Designing a minibinder against the flavin reductase RutF

The target is RutF, a gammaproteobacterial NADH-FMN oxidoreductase of the DIM6/NTAB flavin reductase family, or possibly one domain of it.

Target sequence: MQQDSKECRYPETSGSTCTKTAEQDVGPATAHEQRQCRNALGRFTTGVCIVSAYDAVRGPIAMTINSFSSLSLDPCLIQWNIKKKSLCYSLFSQLHSYAISVLSEKQSDISSRYSKAGDHVMNPDDYSISATGLPYVKGCLVHFECRNWRLIDAGDHKIVVATVDKFSTGSEERPLVFFGGKYWPLHID

The 63-residue starting binder: MKDPEDMSYDELLREFKRLSKELTRSMNSGDYEENERLYRQYRAVEKALNLSMLRSSESKKSN

Predicted structure:
């Protein structure tokens, strides 16, 4: 969740006449304020996923996300977010078919590998190719084969809404957890 | 369209980029029948590109 949390401006309009409304431009928060907000947002625990696809030039490429969320079962939709001003955006924005792999607690190194700046080309030891030709992470808990449904501009990101065309459950391991900017195992009593 | 199996790498890459743009347009416009048709073509071209890349990689390894 990387939204600006200062205020919600859209519901403030209540009548048929809108004078001096929510069209006020609020300049970007300072770098310090953004770090504080990011840290606060990090109090919300997530799983960790890898988005992977076959790039026509580079072969299998991947990026780490923590913004995966379920959305609908009819049709089966999920969503995730991609930052517009990133190399990942330039690599992934033209691709309409990819896999999303949910990482296990044993896969923090894979998460770190594809979250760093770099060329995002997948290490051959990290992936397998699905029957439909998509790279997915070996040993992940589940991978979803996704097709873009809608892209929505949202500040410095786009929200990617995608159909899930196929999924495959894999490892019975515990999930990788992201909390406080760090990776954790899930404790289950 | 020419069958992807019969396309050169450069033809495949050009077609892949064209189909990607058309998919984005049809998705944004809500033309779901056209989007479905384009997606089938996109996946076929993507598969052919993948196979072309694998053959090139194997050739380099062999020599």

The site is a surface of strands and loops that includes target Tyr54, Ala56, His96, Ser97, Thr132 and Arg147, and the binder meets it with two helices. All structures and outcomes here are computed from a structural model, plausible but never measured. Each candidate mutates the binder and is compared with the parent sequence, the best design up to that point.

Would the binder bind better or worse after p.Leu23Tyr? Much better, the model predicts. Leu23, in the first helix, rests against target His96. Tyrosine keeps that contact and adds hydrogen bonds to target Arg147 and the Asn148 backbone, so a ring with a polar tip seems to suit this spot. Binder Ser20 also gains a hydrogen bond to His96. This becomes the parent sequence.

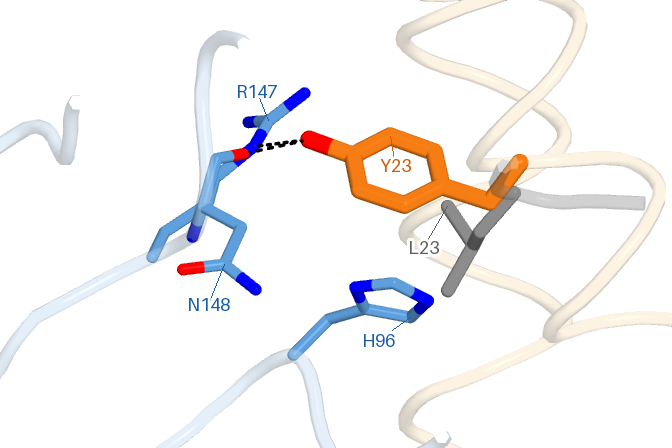
p.Leu23Tyr beside target His96, Arg147 and Asn148, with the old side chain gray, the new one orange and target residues blue. Dashes in these pictures mark polar contacts in a single prediction; a bond that most other predictions lack is treated as absent in the text.

Where does p.Phe16Lys+p.Tyr23Leu+p.Tyr42Phe+p.Ser62Ile stand relative to the parent sequence? Far behind in predicted binding, with no reliable placement on the target. In the parent, Phe16 lies against target Gln94 and Leu95, Tyr42 hydrogen-bonds to the Gln94 and His96 backbone, and Ser62 has no lasting contact. Giving up Tyr23's hydrogen bonds probably hurts, but the blame cannot be divided.

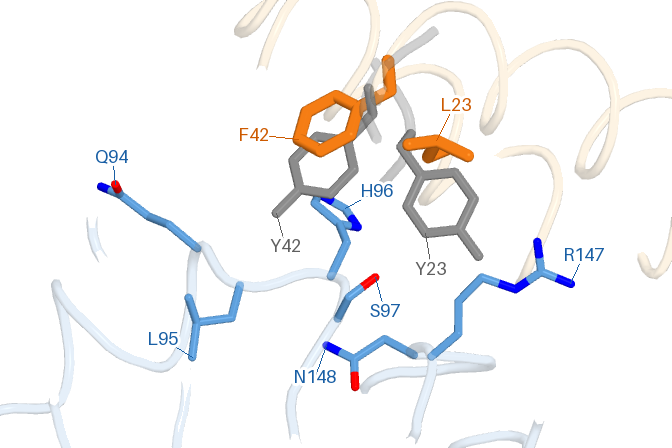
p.Tyr42Phe and p.Tyr23Leu with target Gln94, His96, Arg147 and Asn148.

Is p.Tyr42Phe+p.Glu46Asp+p.Leu49Ser+p.Met53Ile deleterious to binding? Yes, severely so in the prediction, which finds no convincing complex. All four lie in the second helix. Tyr42 loses its hydroxyl, the lightly engaged Glu46 is shortened, and Leu49 and Met53, which cover target Ala56, are replaced. The combination may disturb too much of this helix's face at once.

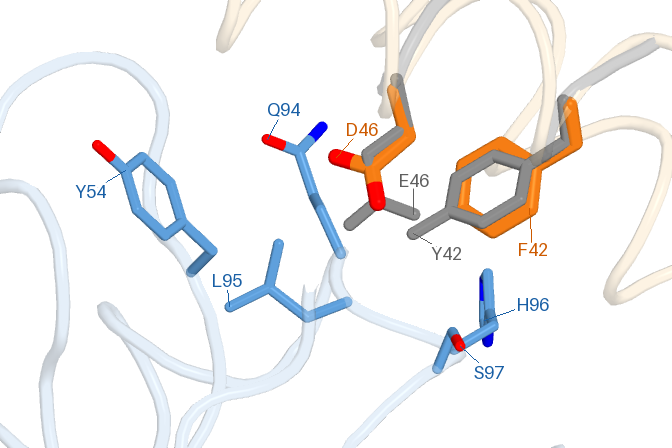
p.Tyr42Phe and p.Glu46Asp, overlaid on the parent's pose, near target Tyr54, Gln94, His96 and Ser97.

Is p.Tyr23Phe+p.Met27Glu+p.Glu46Ile+p.Leu54Phe a stronger binder, a weaker one, or no change? A much weaker one, by prediction, and its position is uncertain. Phenylalanine cannot make Tyr23's hydrogen bonds, and glutamate puts a charge where Met27 lay along target residues Asn148 to Leu151. Either could be costly, whereas binder Glu46 and Leu54 only graze the target in the parent.

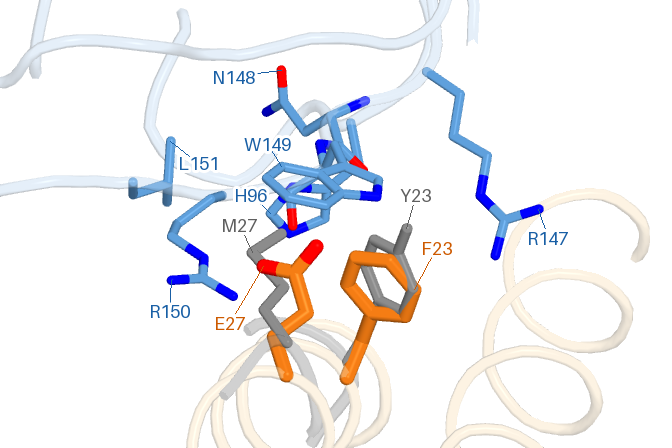
p.Met27Glu and p.Tyr23Phe, overlaid on the parent's pose, with target His96 and Arg147 through Leu151.

Where does p.Lys17Ile+p.Ser20Gly+p.Thr24Ser land relative to the parent sequence? Below it in computed binding. Ser24 preserves Thr24's hydrogen bond to target His96, and Lys17 had only brushed target Gln94. Gly20 still bonds to His96 through its backbone but loses serine's other interactions, including its hold on Gln94. That loss may contribute, as may glycine's flexibility within a helix.

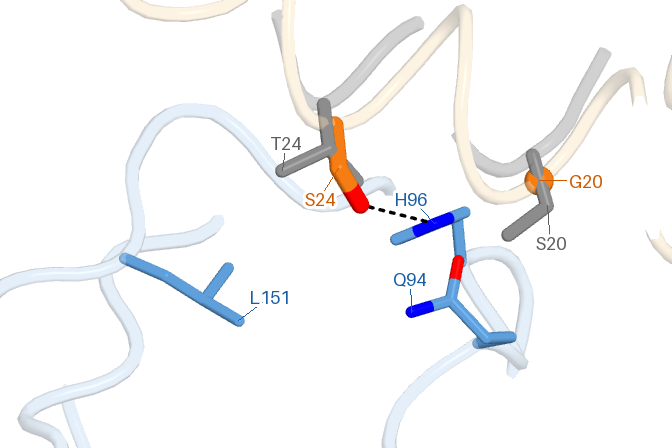
p.Ser20Gly and p.Thr24Ser near target Gln94, His96 and Leu151.

Would p.Gly30Glu+p.Met53Phe+p.Ser57Arg make the binder better? Probably not; predicted binding is about the same. Binder positions 30, in the loop, and 57, in the second helix, make no lasting target contact before or after. Phe53 exchanges methionine's contact with target Ala56 for Val57, Arg58 and Gly59, apparently an even trade. The parent sequence stays.

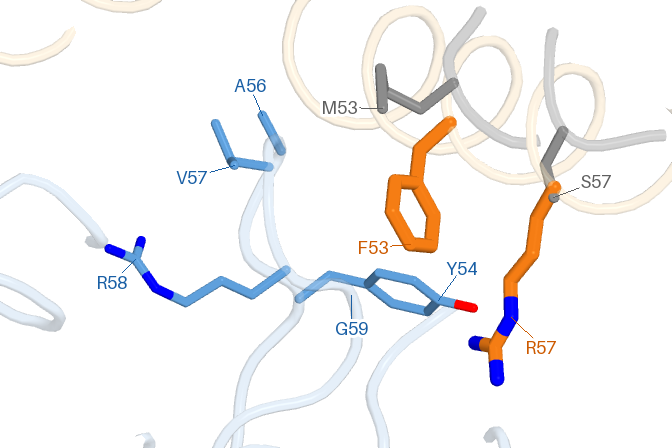
p.Met53Phe and p.Ser57Arg beside target Tyr54 and Ala56 through Gly59.

Would binding be better or worse after p.Tyr23Phe+p.Glu36His+p.Leu49Tyr? Much worse, apparently, as the model cannot settle on a complex. Tyr23 and Glu36 both hold target Arg147 in the parent, by a hydrogen bond and a salt bridge. Phenylalanine lacks the hydroxyl and histidine the negative charge, which plausibly releases that arginine. Tyr49 also brings extra bulk to a position beside target Ala56.

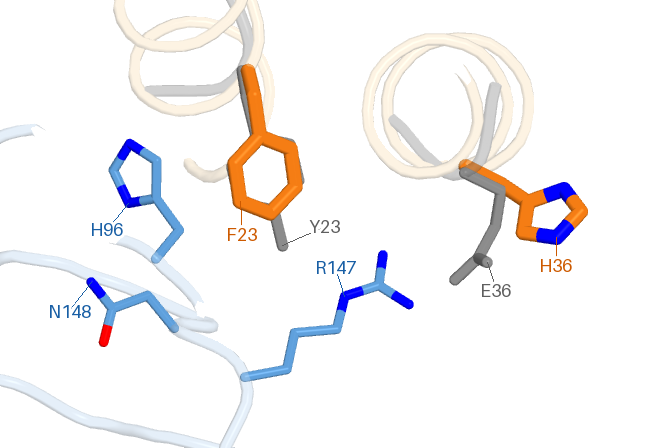
p.Tyr23Phe and p.Glu36His, overlaid on the parent's pose, with target His96, Arg147 and Asn148.

How does p.Tyr9Phe+p.Phe16Leu+p.Glu36Asp compare with the parent sequence? It falls far behind in the prediction and has no dependable binding position. The mutations look conservative, but aspartate may be too short for Glu36's salt bridge with target Arg147. Leucine also replaces the ring that lay against target Gln94 and Leu95, while Tyr9 had only skimmed target Val57.

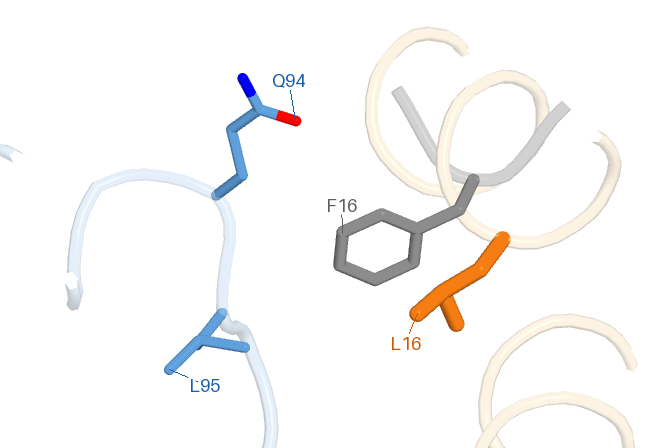
p.Phe16Leu next to target Gln94 and Leu95.

Does p.Phe16Tyr+p.Tyr23Leu+p.Met27Lys harm binding? Yes, it is predicted to, and the binder shifts. Tyr16 moves from target Gln94 and Leu95 to Tyr54 and Ala56, while Lys27 hydrogen-bonds to the backbone of target Asn148 and Trp149. These gains seem not to repay the losses: Leu23 keeps only its contact with target His96, binder Ser20 releases Gln94, and binder Thr24 loses its bond to His96.

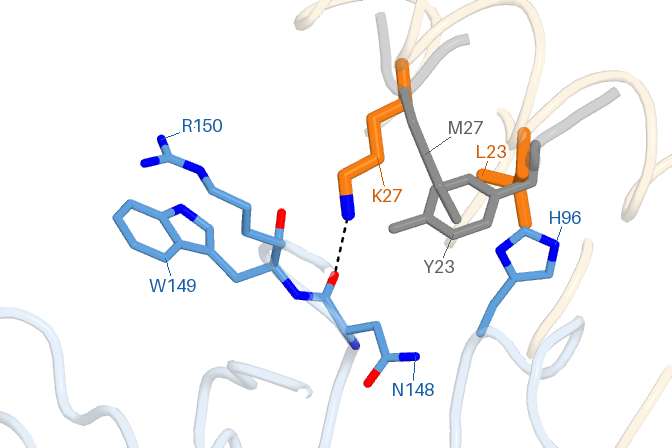
p.Met27Lys and p.Tyr23Leu, with the old binder overlaid on the new pose, near target His96, Asn148, Trp149 and Arg150.

Does p.Thr24Pro+p.Glu36Ala+p.Leu49Met count as stronger, weaker or unchanged? Far weaker, the model suggests, with no trustworthy arrangement of the pair. Proline cannot supply Thr24's hydrogen bond to target His96 and tends to break helices. Alanine removes the charge that paired with target Arg147. Both look more disruptive than methionine beside target Ala56, though none is tested alone.

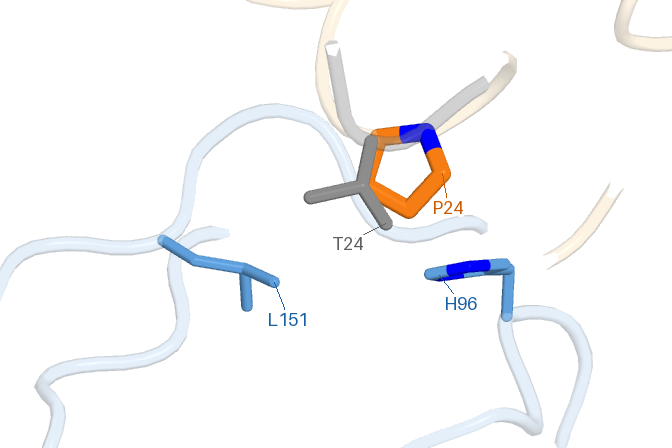
p.Thr24Pro, overlaid on the parent's pose, near target His96 and Leu151.

Does p.Ser20Gly+p.Tyr23Leu+p.Met53Phe+p.Lys61Glu land above or below the parent sequence? Far below in predicted binding. Gly20 lets go of target Gln94, and Leu23 loses the hydrogen bonds to target Arg147 and Asn148, though both still touch His96. Phe53 moves from target Ala56 to Gly59, and binder position 61 stays out of contact. The thinner polar network along the first helix is the likeliest cause.

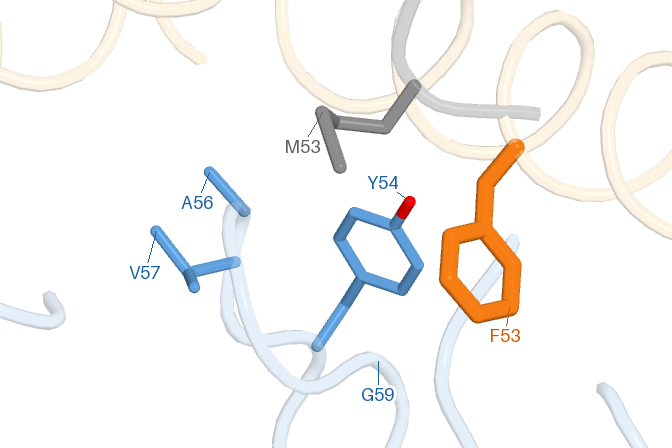
p.Met53Phe with target Tyr54, Ala56, Val57 and Gly59.

Would p.Met53Phe alone improve the binder? Probably not; the prediction is essentially unchanged. The ring keeps methionine's contact with target Ala56 and adds Val57, while binder Arg43 loses its hydrogen bond to target Ser97. Either hydrophobic side chain seems to serve, which points to the other mutations as the previous candidate's problem.

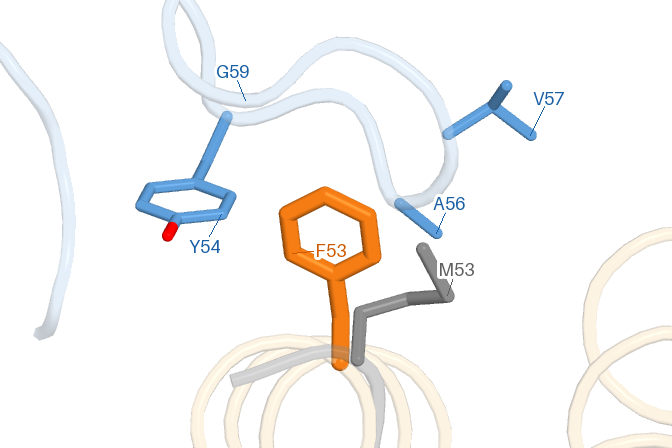
p.Met53Phe beside target Tyr54, Ala56, Val57 and Gly59.

Is binding better or worse with p.Lys17His+p.Asn28Asp+p.Tyr39Thr+p.Arg43Tyr? Much worse in the model, which offers no credible docking. Lys17 and Asn28 are marginal contacts, but Tyr39 lies against target Arg147, and Arg43 hydrogen-bonds to target Ser97 and the Thr132 backbone. Threonine is probably too small, and tyrosine too rigid, to take over those roles.

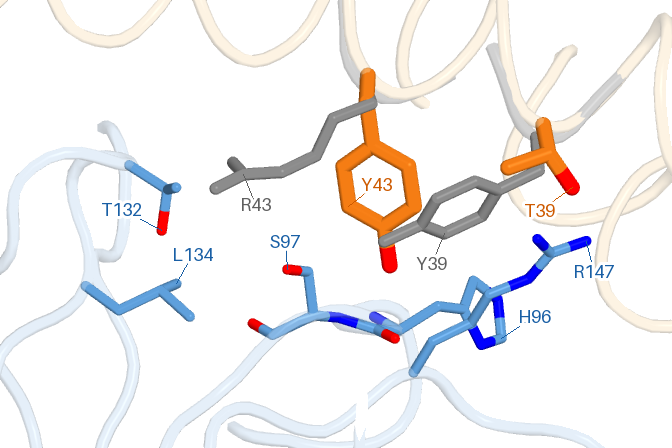
p.Arg43Tyr and p.Tyr39Thr, overlaid on the parent's pose, near target Ser97, Thr132, Leu134 and Arg147.

Where does p.Gly30Glu+p.Leu49Ala+p.Ser57Arg+p.Lys60Gly stand against the parent sequence? Ahead of it in predicted binding. Ala49 only grazes target Ala56, where leucine pressed against it, and binder Asn50 now contacts that residue and hydrogen-bonds to its backbone. Binder Leu13 reaches target Val57, which Arg57 also brushes; Glu30 and Gly60 stay clear. Less bulk at 49 may let the helix settle differently, though that mutation is not isolated. All four pass into the new parent sequence.

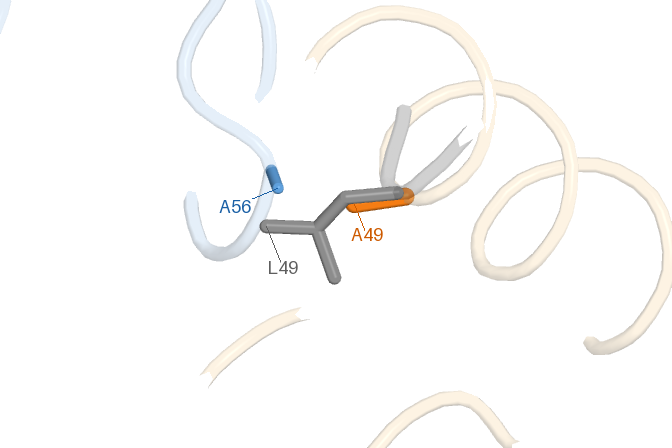
p.Leu49Ala next to target Ala56.

Is p.Leu13Val+p.Phe16His+p.Asn50Leu deleterious? No, it is predicted to be advantageous. Leu50 gives up asparagine's contacts with target Ala56 and lies against target Tyr54, Pro60 and Ile129, a nonpolar patch that should suit leucine. His16 moves from target Gln94 and Leu95 to Tyr54, and Val13 from Val57 to Ala56. Binder Tyr9 and Glu46 also engage Tyr54, while Tyr23 loses its bond to target Asn148 and Ser20 slips off Gln94. Closer packing around Tyr54 may explain the gain, and the three mutations are carried forward together.

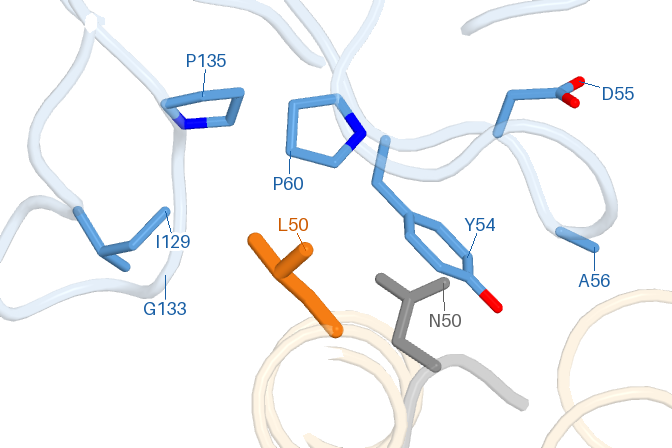
p.Asn50Leu among target Tyr54, Ala56, Pro60 and Ile129.

Does p.Arg43Ile give a stronger binder, a weaker one, or no change? A weaker one, according to the model. Arg43 stretches over target Ser97 and Leu134 to hydrogen-bond with the Thr132 backbone, whereas the short, nonpolar isoleucine hardly reaches Ser97. Binder Tyr9 and His16 also lose target Tyr54, despite some regained contacts further along the first helix. Arginine's length and polar tip appear to help seat the binder.

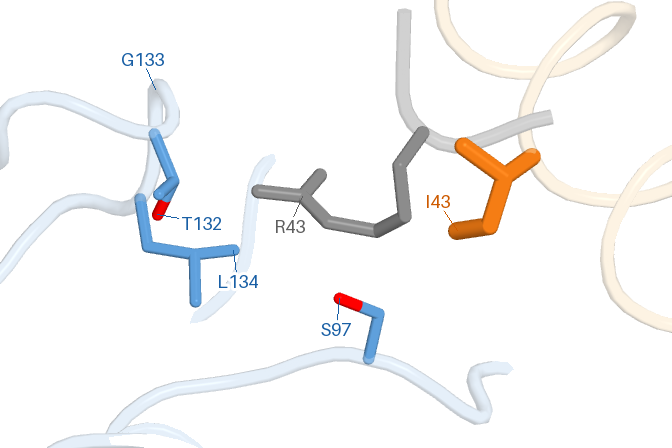
p.Arg43Ile with target Ser97, Thr132, Gly133 and Leu134.

Where does p.Ser20Gly+p.Tyr42Phe+p.Met53Phe land relative to the parent sequence? About level in computed binding, so it is not adopted. Gly20 bonds to target His96 through its backbone, Phe42 rests on His96 as tyrosine did, and Phe53 adds target Pro60 to methionine's Arg58 and Gly59. In this parent, Ser20 and Tyr42 no longer bond to target Gln94, so their hydroxyls probably have less to lose.

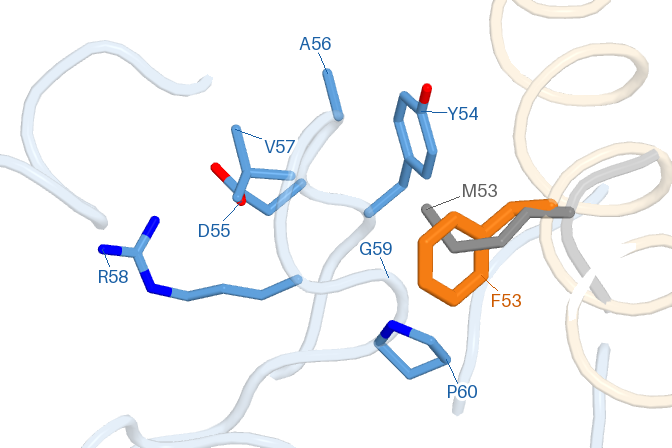
p.Met53Phe along target Tyr54 through Pro60.

Would p.Asn35Gly+p.Ala49Ser+p.Leu54Asn+p.Arg57Lys make the binder better? Probably not; predicted binding is far worse. Gly35 loses asparagine's hydrogen bond to target Arg147, and Ser49 no longer sits against target Tyr54. Polar Asn54 leaves the patch that leucine covered on target Pro60, Tyr127 and Ile129, while Lys57 drops arginine's bond to the target Arg58 backbone. Losses at both ends of the second helix probably add up.

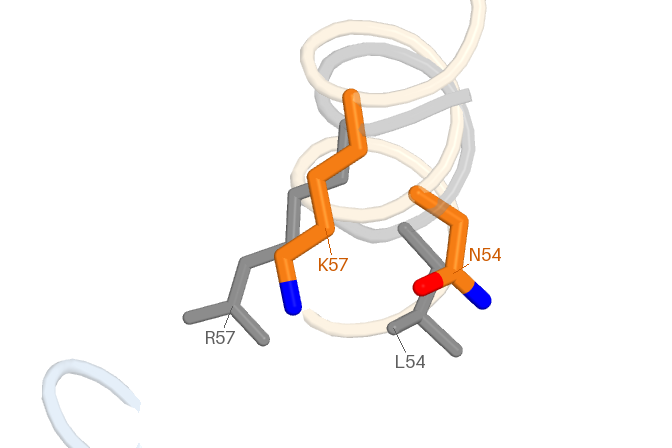
p.Leu54Asn and p.Arg57Lys, with the old binder overlaid on the new pose and no target residue near enough to draw.

The best design overall combines p.Leu13Val+p.Phe16His+p.Leu23Tyr+p.Gly30Glu+p.Leu49Ala+p.Asn50Leu+p.Ser57Arg+p.Lys60Gly. It is predicted to bind far better than the starting binder, with a confidently modelled interface.

Its sequence: MKDPEDMSYDELVREHKRLSKEYTRSMNSEDYEENERLYRQYRAVEKAALLSMLRSRESGKSN

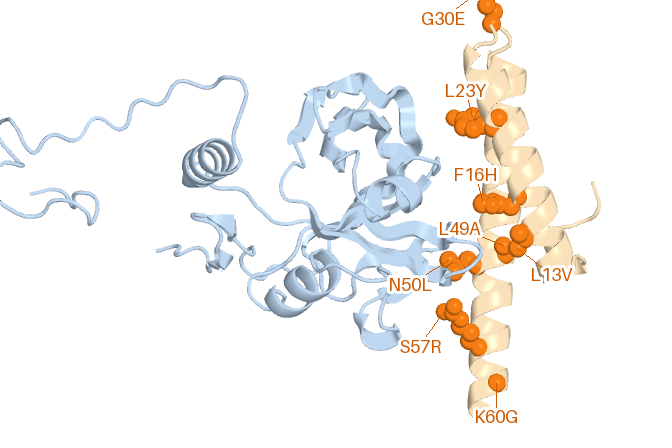
The whole final complex, with the target pale blue, the binder pale orange and side chains that differ from the start as orange spheres.

What does this target want from a binder? The predictions favor polar partners around target Arg147: tyrosine at binder position 23, which also covers His96, supported by Asn35, Glu36 and Tyr39. They favor arginine at 43, long enough to cross target Ser97 and Leu134 to the Thr132 backbone. The evidence is most direct for 23 and 43, where single mutations change the outcome.

Around target Tyr54, Pro60, Tyr127 and Ile129, the favored binder has leucines at 50 and 54 and a small alanine at 49, with Tyr9, Val13 and His16 meeting Tyr54 and Ala56 from the first helix. Position 53 accepts methionine or phenylalanine, and a ring at 42 can cover target His96 without a hydroxyl in the final arrangement.

The predictions argue against leucine or phenylalanine at 23 and isoleucine at 43. Less certainly, since these changes come only in combinations, they also discourage replacing Glu36, putting proline in the first helix, or making binder position 54 polar.